# Redesigning a minibinder against a DNA-binding transcriptional regulator

The target is a DNA-binding transcriptional regulator from the Terrabacteria group.

Target sequence: MLKRRQPVATPRPKSGAPAQTWVTPATTDLFQTIAGLKSPDEAERFFRDLCTIPELHTLAHRWEVAKLLDQGVHYADIAQRTGASTATITRINSWRRFGTGGYRLLLDRRKARSR

Starting minibinder, 94 residues: SSEGEMPEDAARAMARAILYLTENPDLHARLFDEYRERVKGDPDAAEFLRQFILNTAEAETEDALVEVLQRLYRANPRFMRRLRRYMRRFMAEQ

Predicted starting complex, target first:
Amino acid sequence: MLKRRQPVATPRPKSGAPAQTWVTPATTDLFQTIAGLKSPDEAERFFRDLCTIPELHTLAHRWEVAKLLDQGVHYADIAQRTGASTATITRINSWRRFGTGGYRLLLDRRKARSR
Amino acid sequence: SSEGEMPEDAARAMARAILYLTENPDLHARLFDEYRERVKGDPDAAEFLRQFILNTAEAETEDALVEVLQRLYRANPRFMRRLRRYMRRFMAEQ
Repeated sequence: MLKRRQPVATPRPKSGAPAQTWVTPATTDLFQTIAGLKSPDEAERFFRDLCTIPELHTLAHRWEVAKLLDQGVHYADIAQRTGASTATITRINSWRRFGTGGYRLLLDRRKARSR
Repeated sequence: SSEGEMPEDAARAMARAILYLTENPDLHARLFDEYRERVKGDPDAAEFLRQFILNTAEAETEDALVEVLQRLYRANPRFMRRLRRYMRRFMAEQ
């Protein structure tokens, strides 16, 4: 089963050059489709068809590490609890802090629901 | 070296520093938090820093990092030289 990973966009060139972007009409359509999912059941069915089992586990693992980072769990404890390498934790934390705000958005929603 | 490339030894030294920082998340966070504050008044430098962090986070080997660093340098040599100078000073203080 084939799943593509989009590379992180390269630094934007100075003015006058088009920015490289990982966003395409295909990725936009995928994001619109995901945004229309109505339940955990629909999400499970779609992502199971879309992804291999190892890909799903990788995504779930990244989300677990991101949640622990947001809770302030120390890196050594995250590594012990999740099996993630320190390098993996650093990379996820870079995206949590400097990425597109996607982790931040959903982590904030999670905290709001648990109150 | 030329405007198009960092000297190879400088790029490799920087790549090794990034690999070290990646294995040391508290140090990684401290360096980039401090530099973010330093450049917060310059939106272009702040965006360069963001791209630097994200692109180097995806490269897992010294060779892959050298390629990323050369690409970032070509995009903006001034911002790369500024960041490299800061990183060297920061690492020397640790």

Every binding outcome here is a prediction drawn from a modelled interface, so neither the structures nor the results are measured.

## Round 1: N55L

N55, on helix 3 of the binder, only grazes target V8 and A9. Changing it to leucine is predicted to strengthen binding, and N55L becomes part of the working design.

The binder settles into a shifted pose, with L55 resting against target P18. A leucine probably suits the nonpolar proline ring better than an amide would, although the repositioning may also contribute.

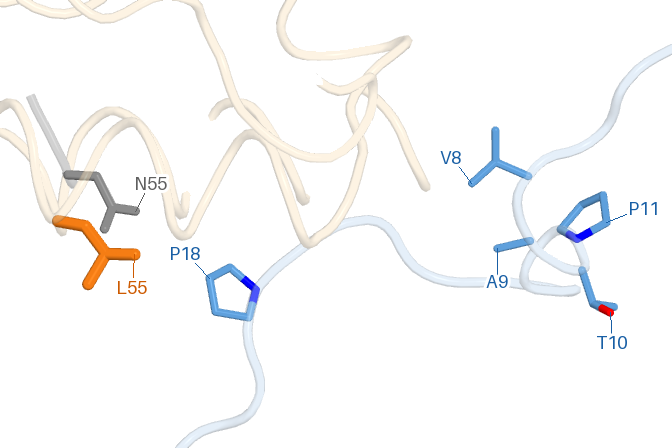
N55L, with the old side chain in gray, the new one in orange, and target V8, A9, T10, P11 and P18 in blue. In every panel, a dashed line is a polar contact in that particular model; the description keeps to bonds found in a majority of the models.

## Round 2: I53Q

On the same binder helix, I53 lies against target F98 and is changed to glutamine. The modelled interaction gets weaker, so isoleucine stays.

Q53 still reaches F98, though the pose moves. Contact alone is evidently not enough: a branched hydrocarbon is likely a better partner for the aromatic ring than a flexible amide that needs hydrogen bonds of its own.

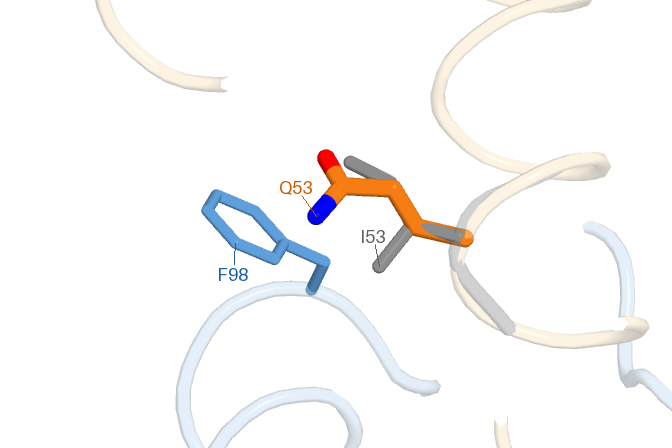
I53Q beside target F98, with the old binder superimposed on the new pose.

## Round 3: R74E

This change reverses the charge of binder R74, a helix 4 residue with no lasting contact to the target. Predicted binding is about the same, and the working design keeps arginine. The glutamate finds no partner either, which presumably explains why the sign of the charge matters so little.

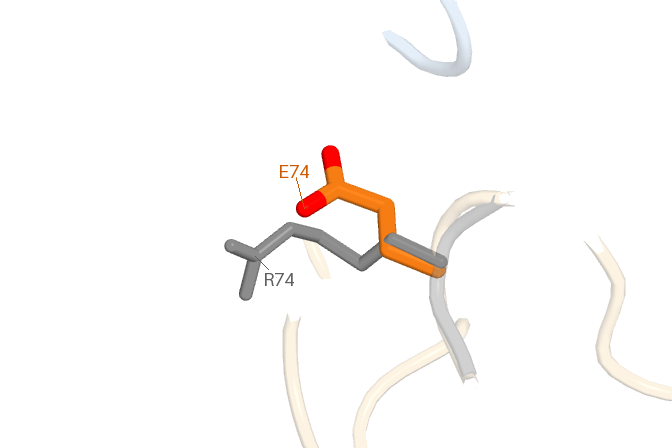
R74E, with the old binder overlaid on the new pose and no target residue near enough to draw.

## Round 4: F48M

Methionine replaces F48 on binder helix 3, where the ring has no consistent hold on the target. The modelled interaction is essentially unchanged, and the change is set aside.

M48 makes no stable contact. The pose shifts, letting binder E23 hydrogen-bond to target T86 and binder D26 meet target Y75, but these additions bring no net benefit.

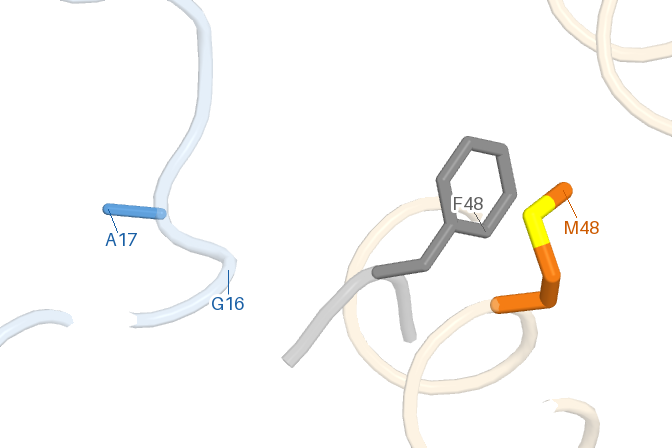
F48M with target G16 and A17.

## Round 5: A29E

A29, on binder helix 2, does not engage the target and is changed to glutamate. Predicted binding is stronger, so A29E joins N55L in the working design.

The new carboxylate forms a salt bridge with target R97, an arginine already paired with binder D33 in the starting design. Positions 29 and 33 are about one helical turn apart, so the likely gain comes from presenting a second acid to the same positive charge.

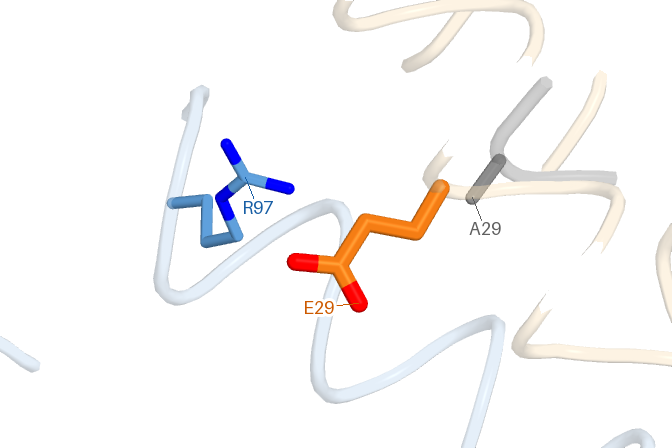
A29E with target R97.

## Round 6: H28A

Next door, binder H28 leans on target T90. Cutting it back to alanine makes the modelled interaction much weaker, and histidine is retained.

A28 no longer holds on to the target, the pose shifts, and binder T22 loses its packing against target R91. This suggests that the histidine both covers T90 and helps seat the neighbouring part of the binder against that target helix.

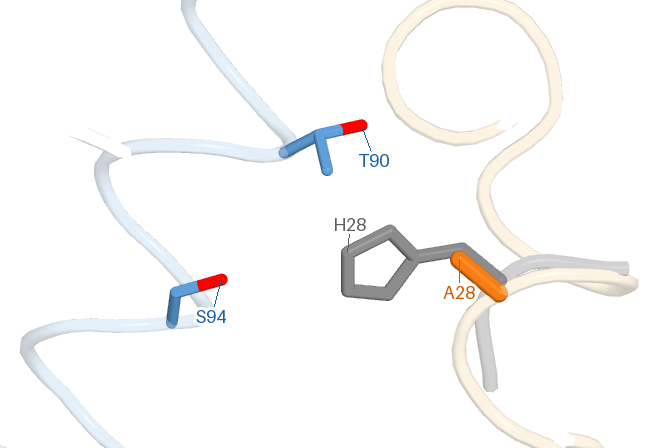
H28A with target T90 and S94.

## Round 7: E23W

In the working design, E23 on binder helix 1 just brushes target T86 and A87. Tryptophan here is predicted to weaken binding and is not carried forward.

The indole does pack against target S85 and A87, so the new contacts do not explain the loss. Perhaps a bulky ring is a poor trade for a carboxylate that can sometimes hydrogen-bond to T86.

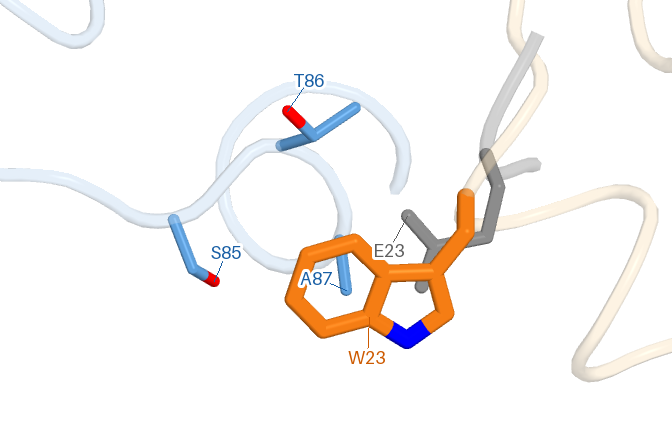
E23W with target S85, T86 and A87.

## Round 8: R50K

From helix 3, binder R50 hydrogen-bonds to the backbone of target F98 and G99. With lysine in its place, predicted binding is weaker, so arginine remains.

K50 lies against F98 but does not reproduce the hydrogen bonds. Since the charge is conserved, the difference is probably geometric: the broad guanidinium group can donate to neighbouring backbone carbonyls more readily than a single amine can.

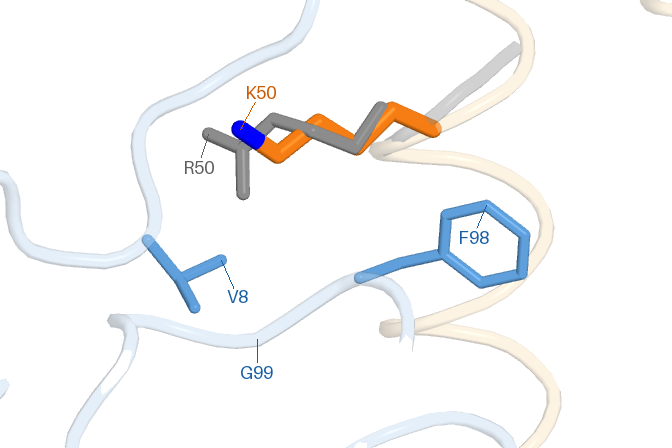
R50K with target V8, F98 and G99.

## Round 9: A75L

A75 on binder helix 4, which has no regular target partner at this stage, is enlarged to leucine. The modelled interaction stays about level, and the working design keeps alanine.

L75 reaches target P18, and the contacts of binder E23 with target T86 and of binder D26 with target Y75 reappear. Why this extra contact earns nothing is unclear.

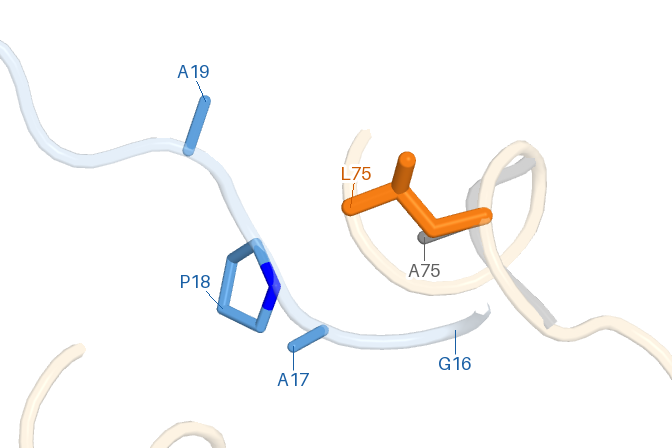
A75L with target G16, A17, P18 and A19, the old binder overlaid on the new pose.

## Round 10: Q51S

Binder Q51, on helix 3, touches target P11 in the starting model but has no persistent contact in the working design. Shortening it to serine is predicted to weaken binding, and the change is dropped.

S51 also lacks a partner, while binder E23 actually gains hydrogen bonds to target T86, so the contacts do not account for the result. Serine's lower preference for helices is one possible cause.

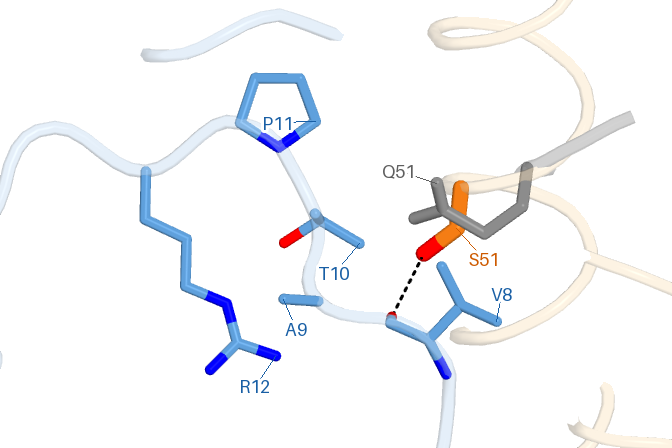
Q51S with target V8, A9, T10, P11 and R12.

## Round 11: T22F

T22, on binder helix 1, sits against target A87, T90 and R91 and makes a backbone hydrogen bond with T90. When it becomes phenylalanine, the modelled interaction gets stronger. The working design is now T22F/A29E/N55L.

F22 keeps the same partners and the hydrogen bond, and binder A59 gains a backbone hydrogen bond to target R91. The larger ring plausibly covers the methyl groups of A87 and T90 and the aliphatic stem of R91 more fully, and it may help position that arginine.

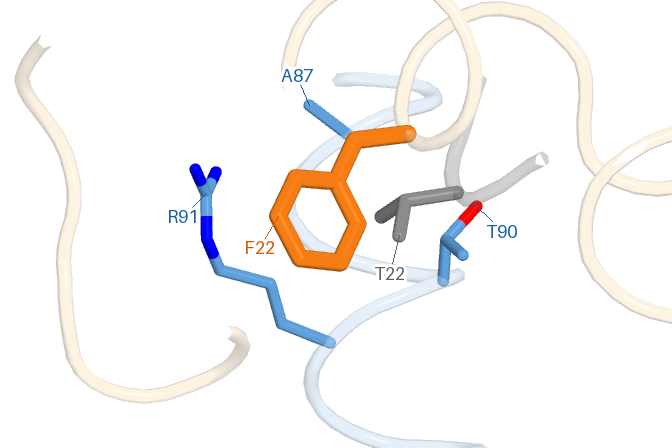
T22F with target A87, T90 and R91.

## Round 12: E29D

Binder E29, salt-bridged to target R97, is shortened to aspartate. Predicted binding hardly moves, and glutamate stays. D29 preserves the bridge, suggesting that this position needs the negative charge and that the flexible arginine can accommodate either length.

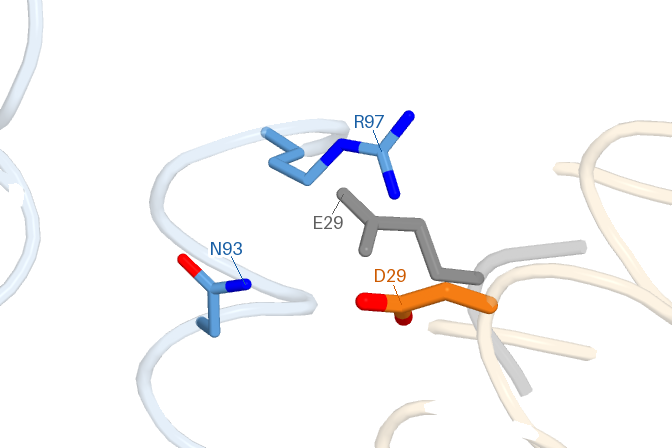
E29D with target N93 and R97.

## Round 13: L72V

L72, on binder helix 4, rests on target P18 and is trimmed to valine. There is no appreciable change in the modelled interaction, so leucine is kept.

V72 only skims the proline. Close packing from this position seems dispensable, perhaps because binder L55 is also near P18.

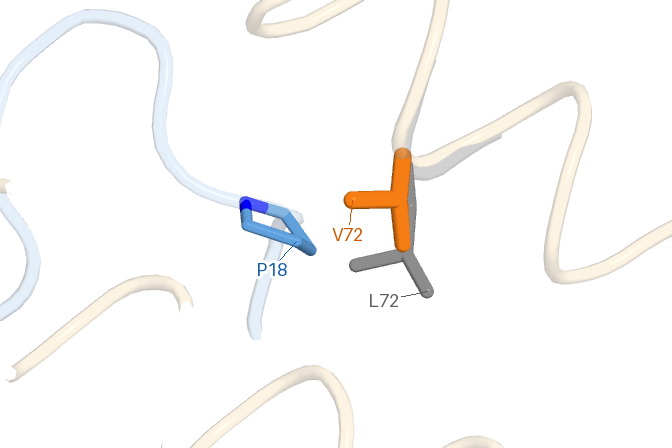
L72V with target P18.

## Round 14: D33N

D33, on binder helix 2, forms a salt bridge with target R97, and asparagine offers nearly the same shape without the charge. Predicted binding is weaker, and the working design retains aspartate.

N33 still hydrogen-bonds to R97, but its salt bridge is gone, and so is the one from binder E29. The charge at 33 probably holds the arginine where both acids can reach it.

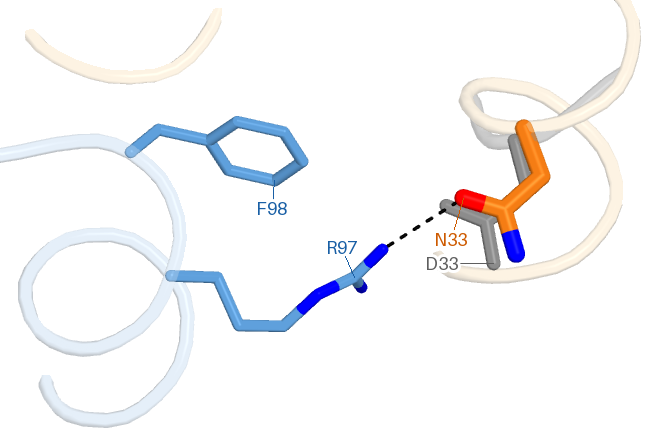
D33N with target R97 and F98.

## Round 15: R71L

Leucine replaces R71, a residue on binder helix 4 in glancing contact with target P18. The modelled interaction is much as before, and the change is not adopted.

L71 makes only a faint contact with target A9, while binder R50 picks up packing against target F98. Position 71 appears too peripheral for either side chain to matter much.

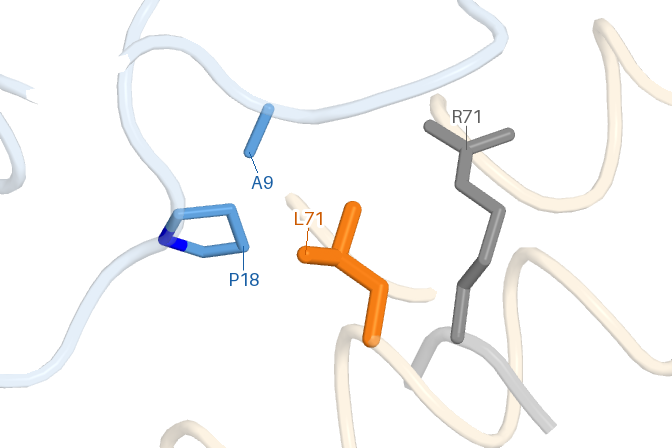
R71L with target A9 and P18.

## Round 16: E47D

E47, on binder helix 3, lightly touches target A17. Aspartate here leaves predicted binding about the same, so glutamate remains. D47 skirts target P11, S15 and A17 without engaging any firmly, and the likely reading is that neither acid has a specific partner in this loop.

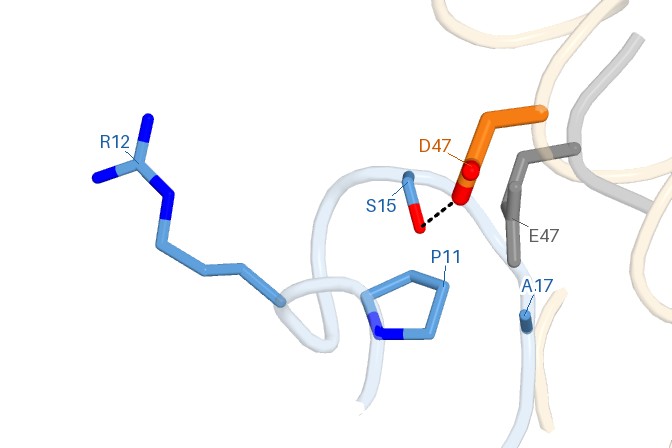
E47D with target P11, R12, S15 and A17.

## Round 17: Q51E

Binder Q51, which now lies against target A17, is changed to glutamate. The predicted effect on binding is negligible, and glutamine stays.

E51 makes no sustained contact, so the A17 packing seems to contribute little. Glutamate is tolerated where serine is not, which would fit a preference for a longer, helix-friendly residue, although the two changes are made in different working designs.

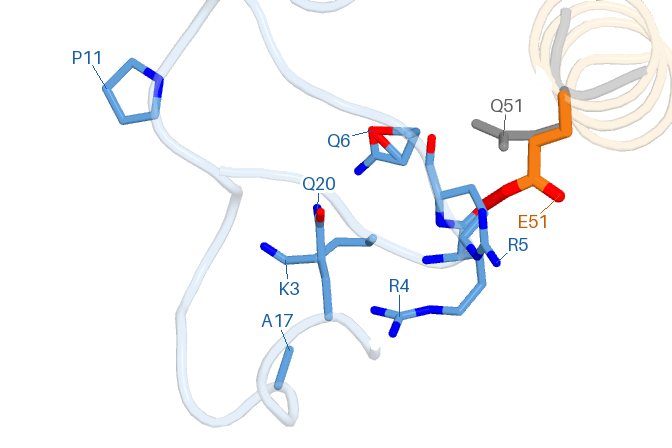
Q51E with target residues including K3, R4, R5, P11 and A17.

## The resulting design: T22F/A29E/N55L

The best design carries T22F/A29E/N55L. Its predicted binding is much stronger than that of the starting design, and its interface is modelled with confidence.

Final sequence: SSEGEMPEDAARAMARAILYLFENPDLHERLFDEYRERVKGDPDAAEFLRQFILLTAEAETEDALVEVLQRLYRANPRFMRRLRRYMRRFMAEQ

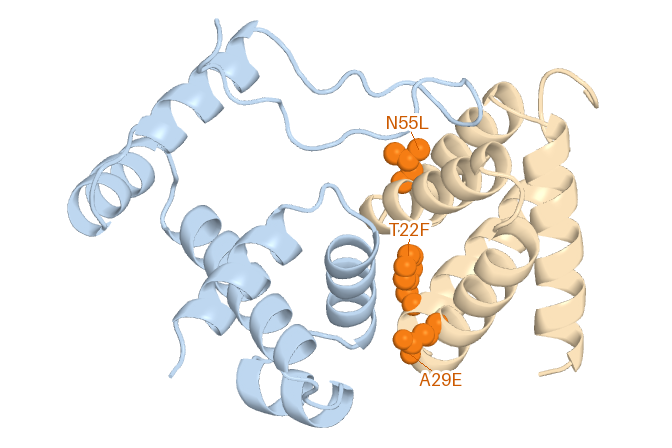
The whole final complex, with the target in pale blue, the binder in pale orange and the side chains that differ from the start as orange spheres.

## What this target wants from a binder

Against the target helix bearing A87, T90 and R91, the predictions favor substantial side chains: phenylalanine over threonine at binder position 22, and histidine at 28, where alanine causes the largest predicted loss. The binder backbone at A57 and A59 adds hydrogen bonds to R91.

Target R97 is best met by acids at binder positions 29 and 33, with either glutamate or aspartate serving at 29. Around target W95, F98 and G99, the models favor hydrophobic packing from binder I53 and an arginine at 50 to bond with the target backbone. Binder L54 also covers this patch, though it is never varied.

Near the target's N-terminal loop, leucine is preferred to asparagine at binder position 55, although its P18 contact is not a steady feature of the final model. The changes tried at binder positions 47, 48, 71, 72, 74 and 75 make little predicted difference, even when they add contacts.

The predictions argue against truncating binder H28, neutralizing D33, swapping R50 for lysine, or placing glutamine at 53, tryptophan at 23 or serine at 51. They favor a binder that lays rings against the target's T90 region, pairs two acids with R97, and offers F98 both a nonpolar surface and a hydrogen bond to its backbone.